Mutating a minibinder against a DUF309 domain-containing protein

The target is a DUF309 domain-containing protein from Sulfurimonadaceae.

Target sequence: MLTREVSDVFLACLREARYYDAHEVLEEVWFPVRAQKSPEVLLLKGLINASVSFELHKRGRAHKAPGPWNVYMKYREYLDDIGAINPLYLELDEAVFHTQKSYEA

Starting binder: MLSKEEFLKSRGAQRIPVDVLLVSDDPEDDAAVQRIKDADDAGDEEALENLRYELYQRVKARQQ

A model of the two together, with the target as the first chain:
């Protein structure tokens, strides 16, 4: 589901502040399997929402950003279990939190 | 304006809640987006389809 190739695109998007593109790249992986609602699928949904939160910040709509960020924080509870199986999720989490801290400062 | 069937087949149907959330200052749009998220979380596909199309119609009604 989450591959090295998809992860690298997502990370590049975050580094370049292309947060709409970041959410799109994960949504393409998530959408076909969204009905499974497994821990991994929900964690992906969370990461998509984190990207939307960053895009809201970028567009000057910071007051709306906490909603999608809180969706990620909810589904992040699956990070340890899923990251143990596929460490790419740990890498994405680190980058997402780095980005979040830049908007909290 | 697309019919409901035409809209639901388009890429716009998947994108519309995010696209609206990113550009709208209207609290009613925020509530509509939240209802879409709630229907998706509940697995209520019929509600999800209806709510996505209703939001599309609202957006189209603003365009002149």

Every structure and every effect on binding described here comes from computation, not experiment.

The first round makes Leu22Ser/Val23Thr/Asp41Tyr in the binder. Leu22 packs against target Tyr20, Glu55, Leu56 and Arg59, the backbones of Leu22 and Val23 hydrogen-bond to target Arg61, and Asp41 forms a salt bridge with target Lys45. The mutations render the binder far less sticky in the prediction, and no reliable pose emerges. Serine is probably too small and polar to replace leucine, although any of the three changes could contribute.

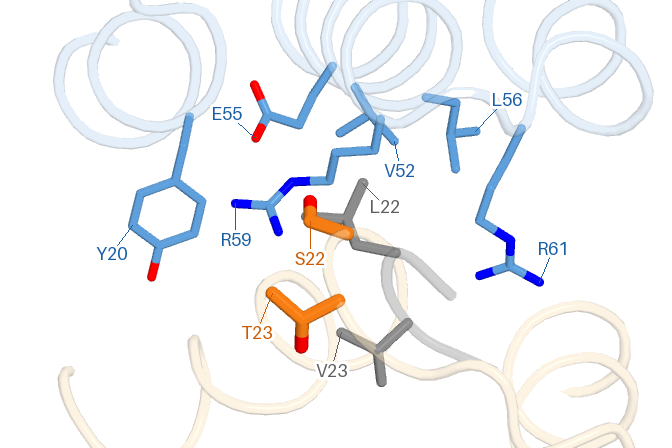
Leu22Ser/Val23Thr near target Tyr20, Leu56 and Arg61, with old side chains gray, new ones orange and target residues blue. Throughout, dashed lines are the polar contacts of just the one model drawn; the description keeps to bonds found in a majority of the models.

Round two tests Val18Leu, where the binder's valine rests against target His23 and Val52. Predicted binding comes out weaker than for the parent sequence, which is still the starting design. Leucine keeps both contacts and reaches target Tyr20, but binder Asp40 loses its salt bridge to target Lys45. The larger side chain may nudge the binder out of position.

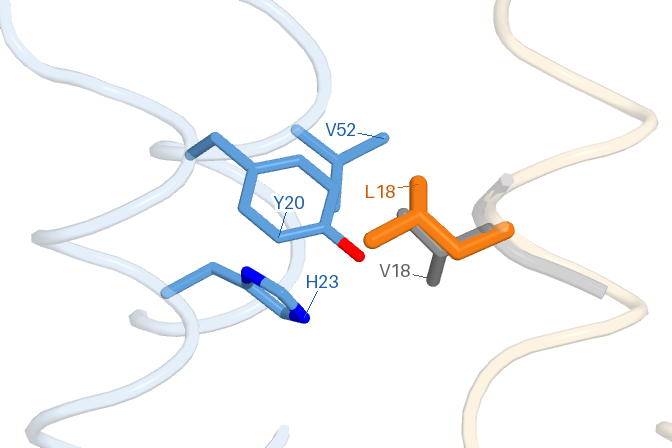
Val18Leu beside target Tyr20, His23 and Val52.

Ser24Tyr alters a binder loop residue whose backbone hydrogen-bonds to target Lys64. This binder is predicted to bind much more weakly than the parent. The backbone bond survives, but binder Leu21 loses its packing on target Leu56 and Lys64, suggesting that a bulky ring in the loop disturbs the adjoining helix.

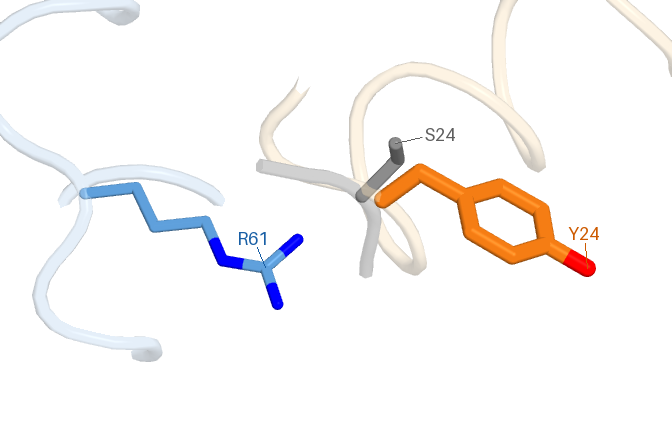
Ser24Tyr beside target Arg61.

Val18Ala/Leu21Asn changes the binder residues that pack on target His23 and Val52, and on Leu56 and Lys64, respectively. The pair makes the modelled binder far less sticky. Alanine reaches only Val52, while asparagine exchanges its packing for hydrogen bonds to target Arg61 and Lys64. These bonds seem a poor substitute for nonpolar contact.

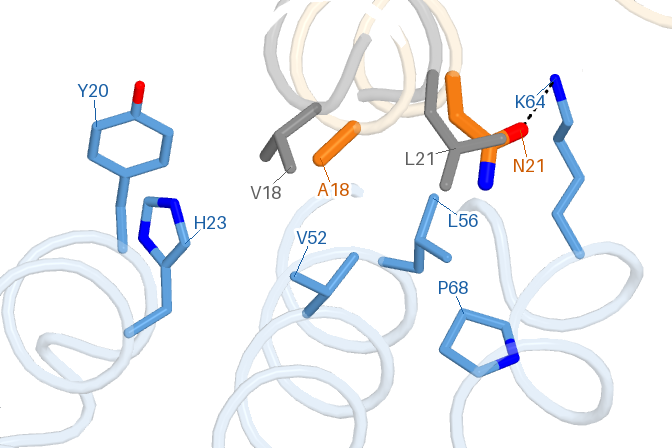
Val18Ala/Leu21Asn among target His23, Val52, Leu56 and Lys64.

Round five makes Leu21Ile/Asp30His/Asp41Tyr. Binder Leu21 lies on target Leu56 and Lys64, and the aspartates pair with target Lys64 and Lys45. Computed binding comes out far weaker, with no dependable pose. Removing two negative charges that face lysines may be responsible, as may isoleucine's different branching.

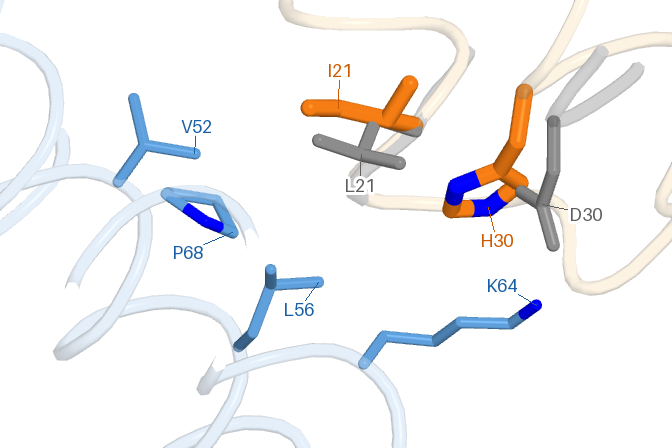
Leu21Ile/Asp30His near target Leu56, Lys64 and Pro68.

In Leu21Asp/Lys37Ile/Glu45Asn, the binder gives up the same leucine, a lysine that grazes target Asn49 and a glutamate paired with target Arg34. This variant is expected to bind much more weakly. Asp21 forms a salt bridge with target Lys64, but the other two new residues make no lasting contact and the binder shifts. Again, a polar interaction at position 21 appears not to replace packing.

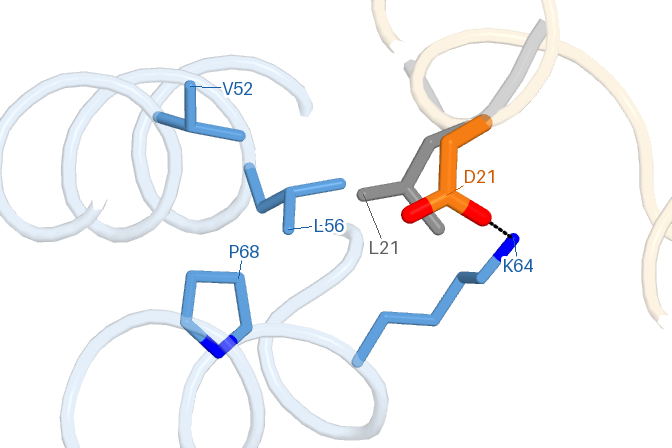
Leu21Asp near target Leu56 and Lys64.

Next comes Gln14Phe/Val18Glu/Tyr53Arg. Binder Gln14 packs on target Glu27 and Phe31, Val18 on target His23 and Val52, and Tyr53 has no stable partner. The mutations leave the binder far less sticky in the model. The pose moves, phenylalanine retains only Phe31, and Arg53 finds no partner either. Glu18 lands near target Glu27, where like charges probably repel.

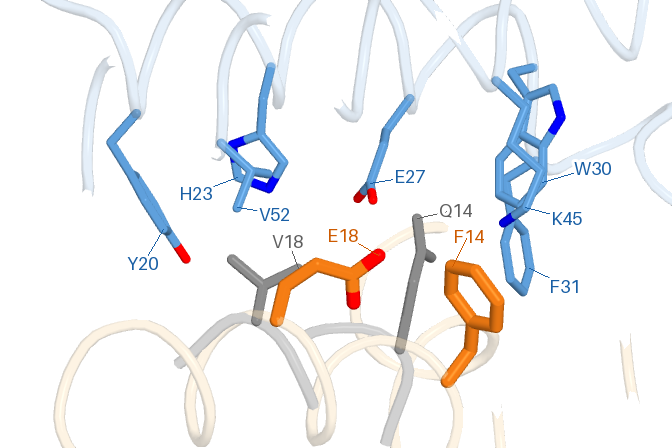
Gln14Phe/Val18Glu near target His23, Glu27, Phe31 and Val52.

Round eight makes Leu22Lys alone, at the binder residue enclosed by target Tyr20, Glu55, Leu56 and Arg59. Predicted binding is far weaker than the parent's, and no credible pose is found. Although Glu55 offers an opposite charge, lysine would probably have to bury its own charge close to Arg59.

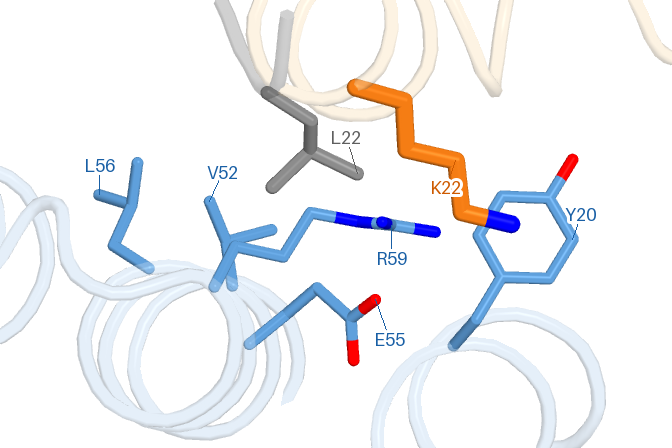
Leu22Lys among target Tyr20, Glu55, Leu56 and Arg59.

Leu21Lys/Ser24Gln/Asp25Asn changes two binder residues that contact target Lys64 and an aspartate paired with target Arg61. This binder is computed to bind much more weakly and has no well-defined pose. A more positive binder surface plausibly suits these basic residues poorly, and glutamine may crowd the loop.

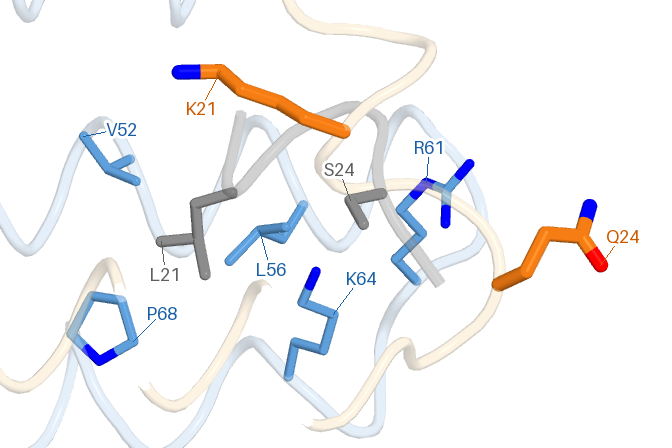
Leu21Lys/Ser24Gln laid onto the parent's pose, near target Leu56, Arg61 and Lys64.

Round ten makes Leu21Phe/Glu45Asp, replacing the binder's leucine on target Leu56 and Lys64 and its glutamate opposite target Arg34. The pair renders the binder stickier in the prediction, and this variant becomes the parent sequence. Phenylalanine keeps the leucine's contacts and extends to target Pro68. Asp45 has no regular partner, but binder Asp40 now pairs with Arg34. Either the broader packing or the rearranged salt bridge could explain the gain.

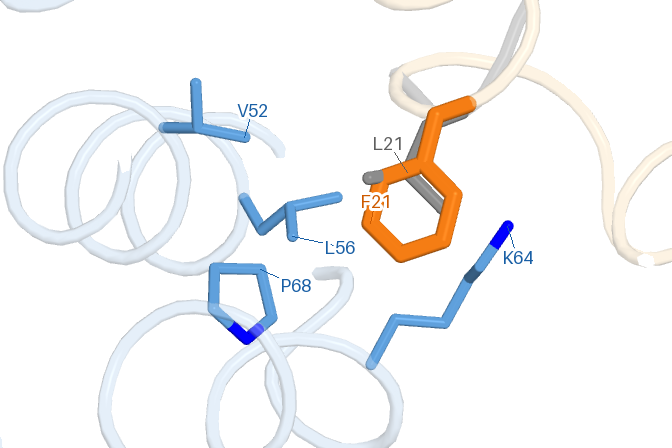
Leu21Phe beside target Leu56, Lys64 and Pro68.

In Leu22Ser/Asp25Glu/Asp41Ile, binder Leu22 starts in its pocket by target Tyr20 and Leu56, Asp25 bonds to target Arg61 and His63, and Asp41 to target Lys37 and Lys45. Modelled binding comes out far weaker than for the new parent, without a trustworthy pose. As in round one, positions 22 and 41 change together, so their effects cannot be separated.

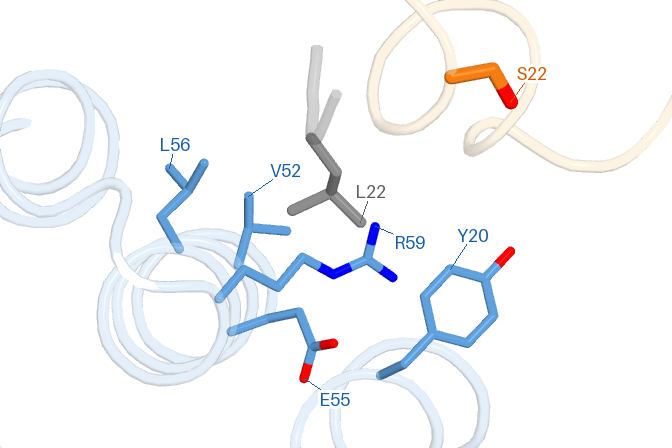
Leu22Ser laid onto the parent's pose, among target Tyr20, Glu55, Leu56 and Arg59.

Leu22Phe/Asp30Glu/Arg52Thr alters the same binder leucine, the aspartate paired with target Lys64 and an arginine close to the like-charged target Arg34. This variant is predicted to bind much more weakly. Phenylalanine keeps the pocket contacts and adds target Val52, Glu30 keeps the salt bridge, and Thr52 makes no lasting contact. These contacts do not explain the drop, though lost hydrogen bonds from the binder's loop to target Arg61 and His63 hint at crowding.

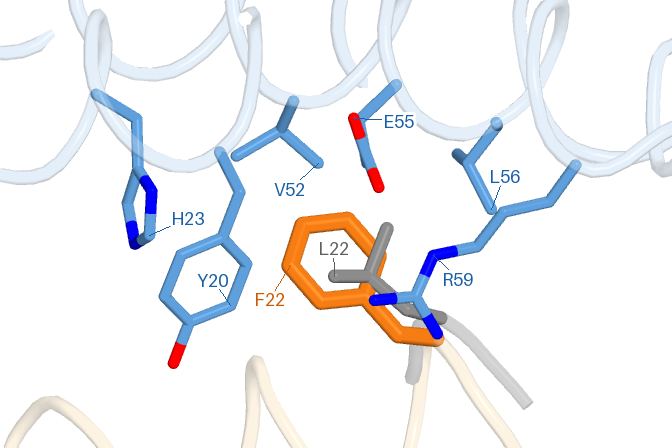
Leu22Phe among target Tyr20, Val52, Leu56 and Arg59.

Round thirteen makes Phe21Leu/Asp25Asn/Lys37Met. Binder Phe21 covers target Leu56, Lys64 and Pro68, Asp25 bonds to target Arg61 and His63, and the binder's Lys37 has no stable contact. The mutations make the computed binder stickier, and all three are carried forward. The restored leucine packs on Leu56 and Lys64, asparagine hydrogen-bonds to Arg61, and methionine settles on target Gly67 and Pro68. This new nonpolar contact is a plausible source of the gain, though the round does not isolate it.

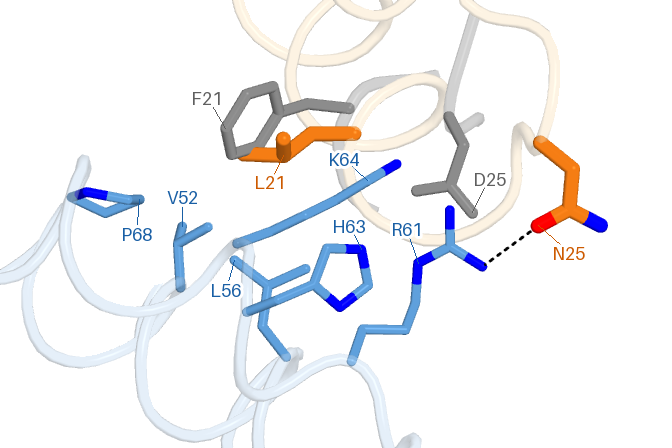
Phe21Leu/Asp25Asn near target Leu56, Arg61, His63, Lys64 and Pro68.

Leu22Lys/Asn25Gln/Gly43Arg changes the binder's pocket leucine, its asparagine bonded to target Arg61 and a glycine that brushes target Lys37. Predicted binding comes out far weaker than for the parent, with no reliable pose. Leu22Lys did the same alone in round eight and may be sufficient here.

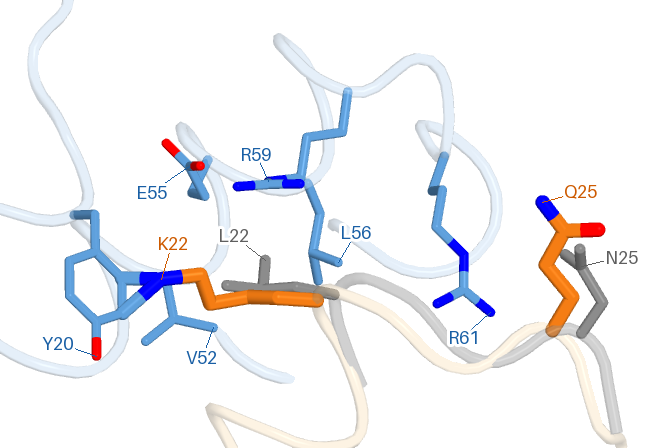
Leu22Lys/Asn25Gln near target Tyr20, Leu56, Arg59 and Arg61.

Round fifteen tests Val18Glu alone, where the binder's valine now packs only on target Val52. This binder is expected to bind much more weakly and finds no convincing pose. A carboxylate is probably costly to bury against a nonpolar side chain, consistent with round seven.

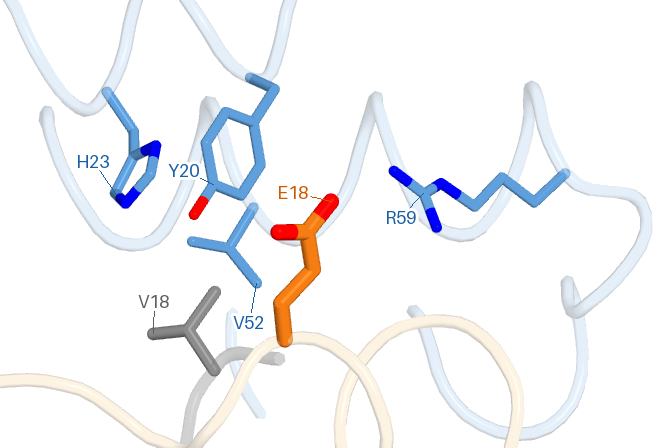
Val18Glu laid onto the parent's pose, near target Tyr20, His23 and Val52.

Met37Leu replaces the binder's methionine on target Gly67 and Pro68. The mutation renders the binder far less sticky in the model. Leucine makes no sustained contact, nor did isoleucine in round six. The site seems to need methionine's long, flexible, unbranched chain, and hydrophobicity alone is not enough.

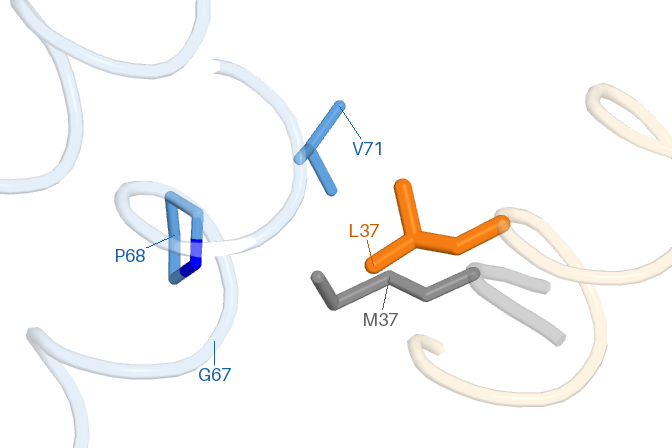
Met37Leu near target Gly67, Pro68 and Val71.

Leu21Tyr/Asp40Val changes the binder's leucine on target Leu56 and Lys64 and an aspartate paired with target Lys45. Computed binding comes out far weaker. Tyrosine keeps the packing, and valine lies on target Trp30 and Arg34, but the pose shifts and binder Arg11 loses target Glu27 and Phe31. Since phenylalanine was accommodated at position 21, the added hydroxyl or the missing salt bridge is a likelier cause than the ring itself.

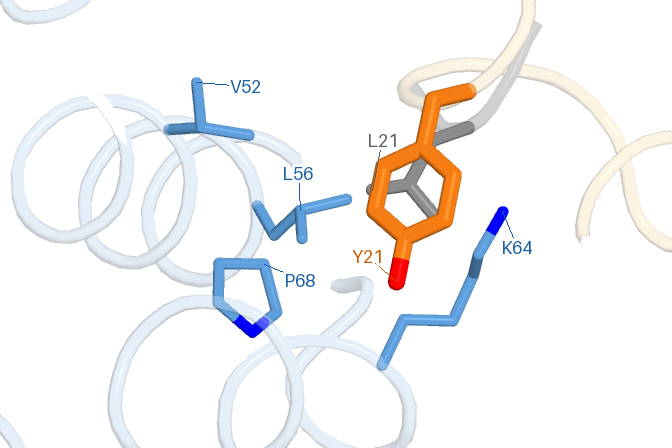
Leu21Tyr near target Leu56, Lys64 and Pro68.

Round eighteen makes Ser24Glu, at a binder residue whose backbone now hydrogen-bonds to target Arg61 and Lys64. This variant is predicted to bind much more weakly. Glutamate pairs with neither basic residue, the backbone bond to Arg61 disappears, and binder Met37 leaves target Gly67 and Pro68. Together with the tyrosine result, this suggests that the loop needs a small residue here.

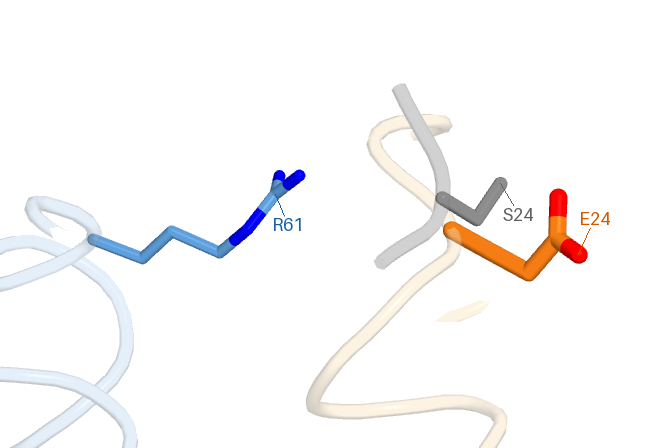
Ser24Glu beside target Arg61.

Lys9Ala shortens a residue in the binder's first helix that only grazes target Phe31. The mutation makes the binder stickier in the prediction and is kept. Alanine merely brushes target Phe31 and Arg34, so direct contacts do not explain the gain. Removing a positive charge near Arg34 may help, as may alanine's preference for helices.

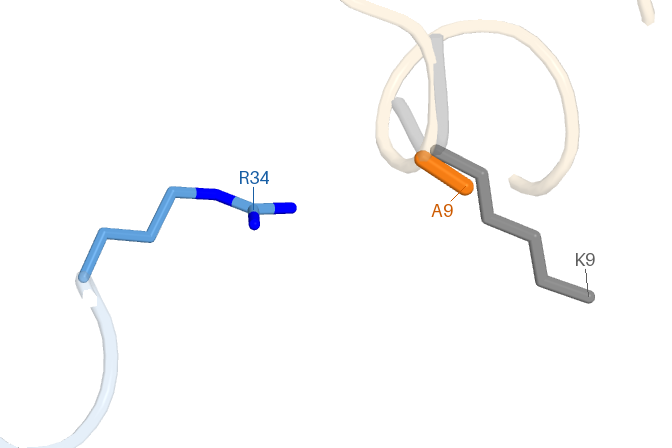
Lys9Ala near target Arg34.

The best design overall carries Lys9Ala/Asp25Asn/Lys37Met/Glu45Asp, with position 21 back to leucine. It is predicted to bind far more strongly than the starting binder, and its interface is modelled with confidence.

Final binder: MLSKEEFLASRGAQRIPVDVLLVSNDPEDDAAVQRIMDADDAGDDEALENLRYELYQRVKARQQ

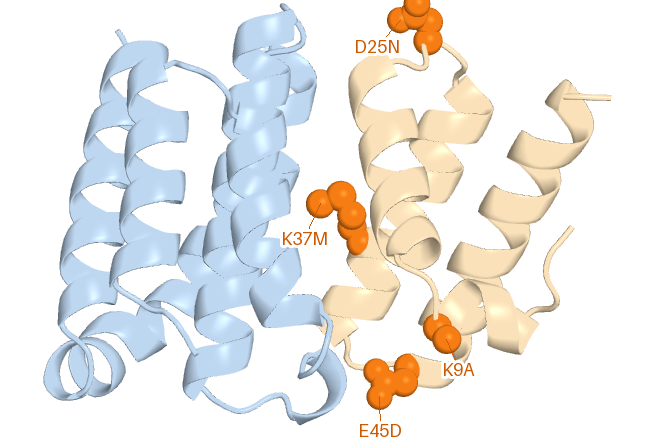
The final complex, with the target pale blue, the binder pale orange and side chains that differ from the start shown as orange spheres.

Against this target, the predictions favor a closely fitted nonpolar core on the binder's second helix: a compact valine at position 18 against target Val52, leucine or possibly phenylalanine at 21 against target Leu56 and Lys64, and leucine at 22 among target Tyr20, Glu55, Leu56 and Arg59. They also favor a small serine at 24, whose backbone bonds to target Arg61 and Lys64, and methionine at 37 to reach target Gly67 and Pro68.

Polar contacts surround this core in the final model, although none is tested singly. Binder Arg11 and Arg15 meet the acidic patch at target Glu24 and Glu27, Asn25 bonds to target Arg61, and binder Asp30, Asp40, Asp41 and Asp45 pair with target Lys64, Lys45, Lys74 and Lys37, respectively. The predictions favor alanine over lysine at binder position 9, and they argue against charged or small polar side chains at 18, 21 and 22, extra bulk at 18 and 24, and branched replacements for methionine at 37.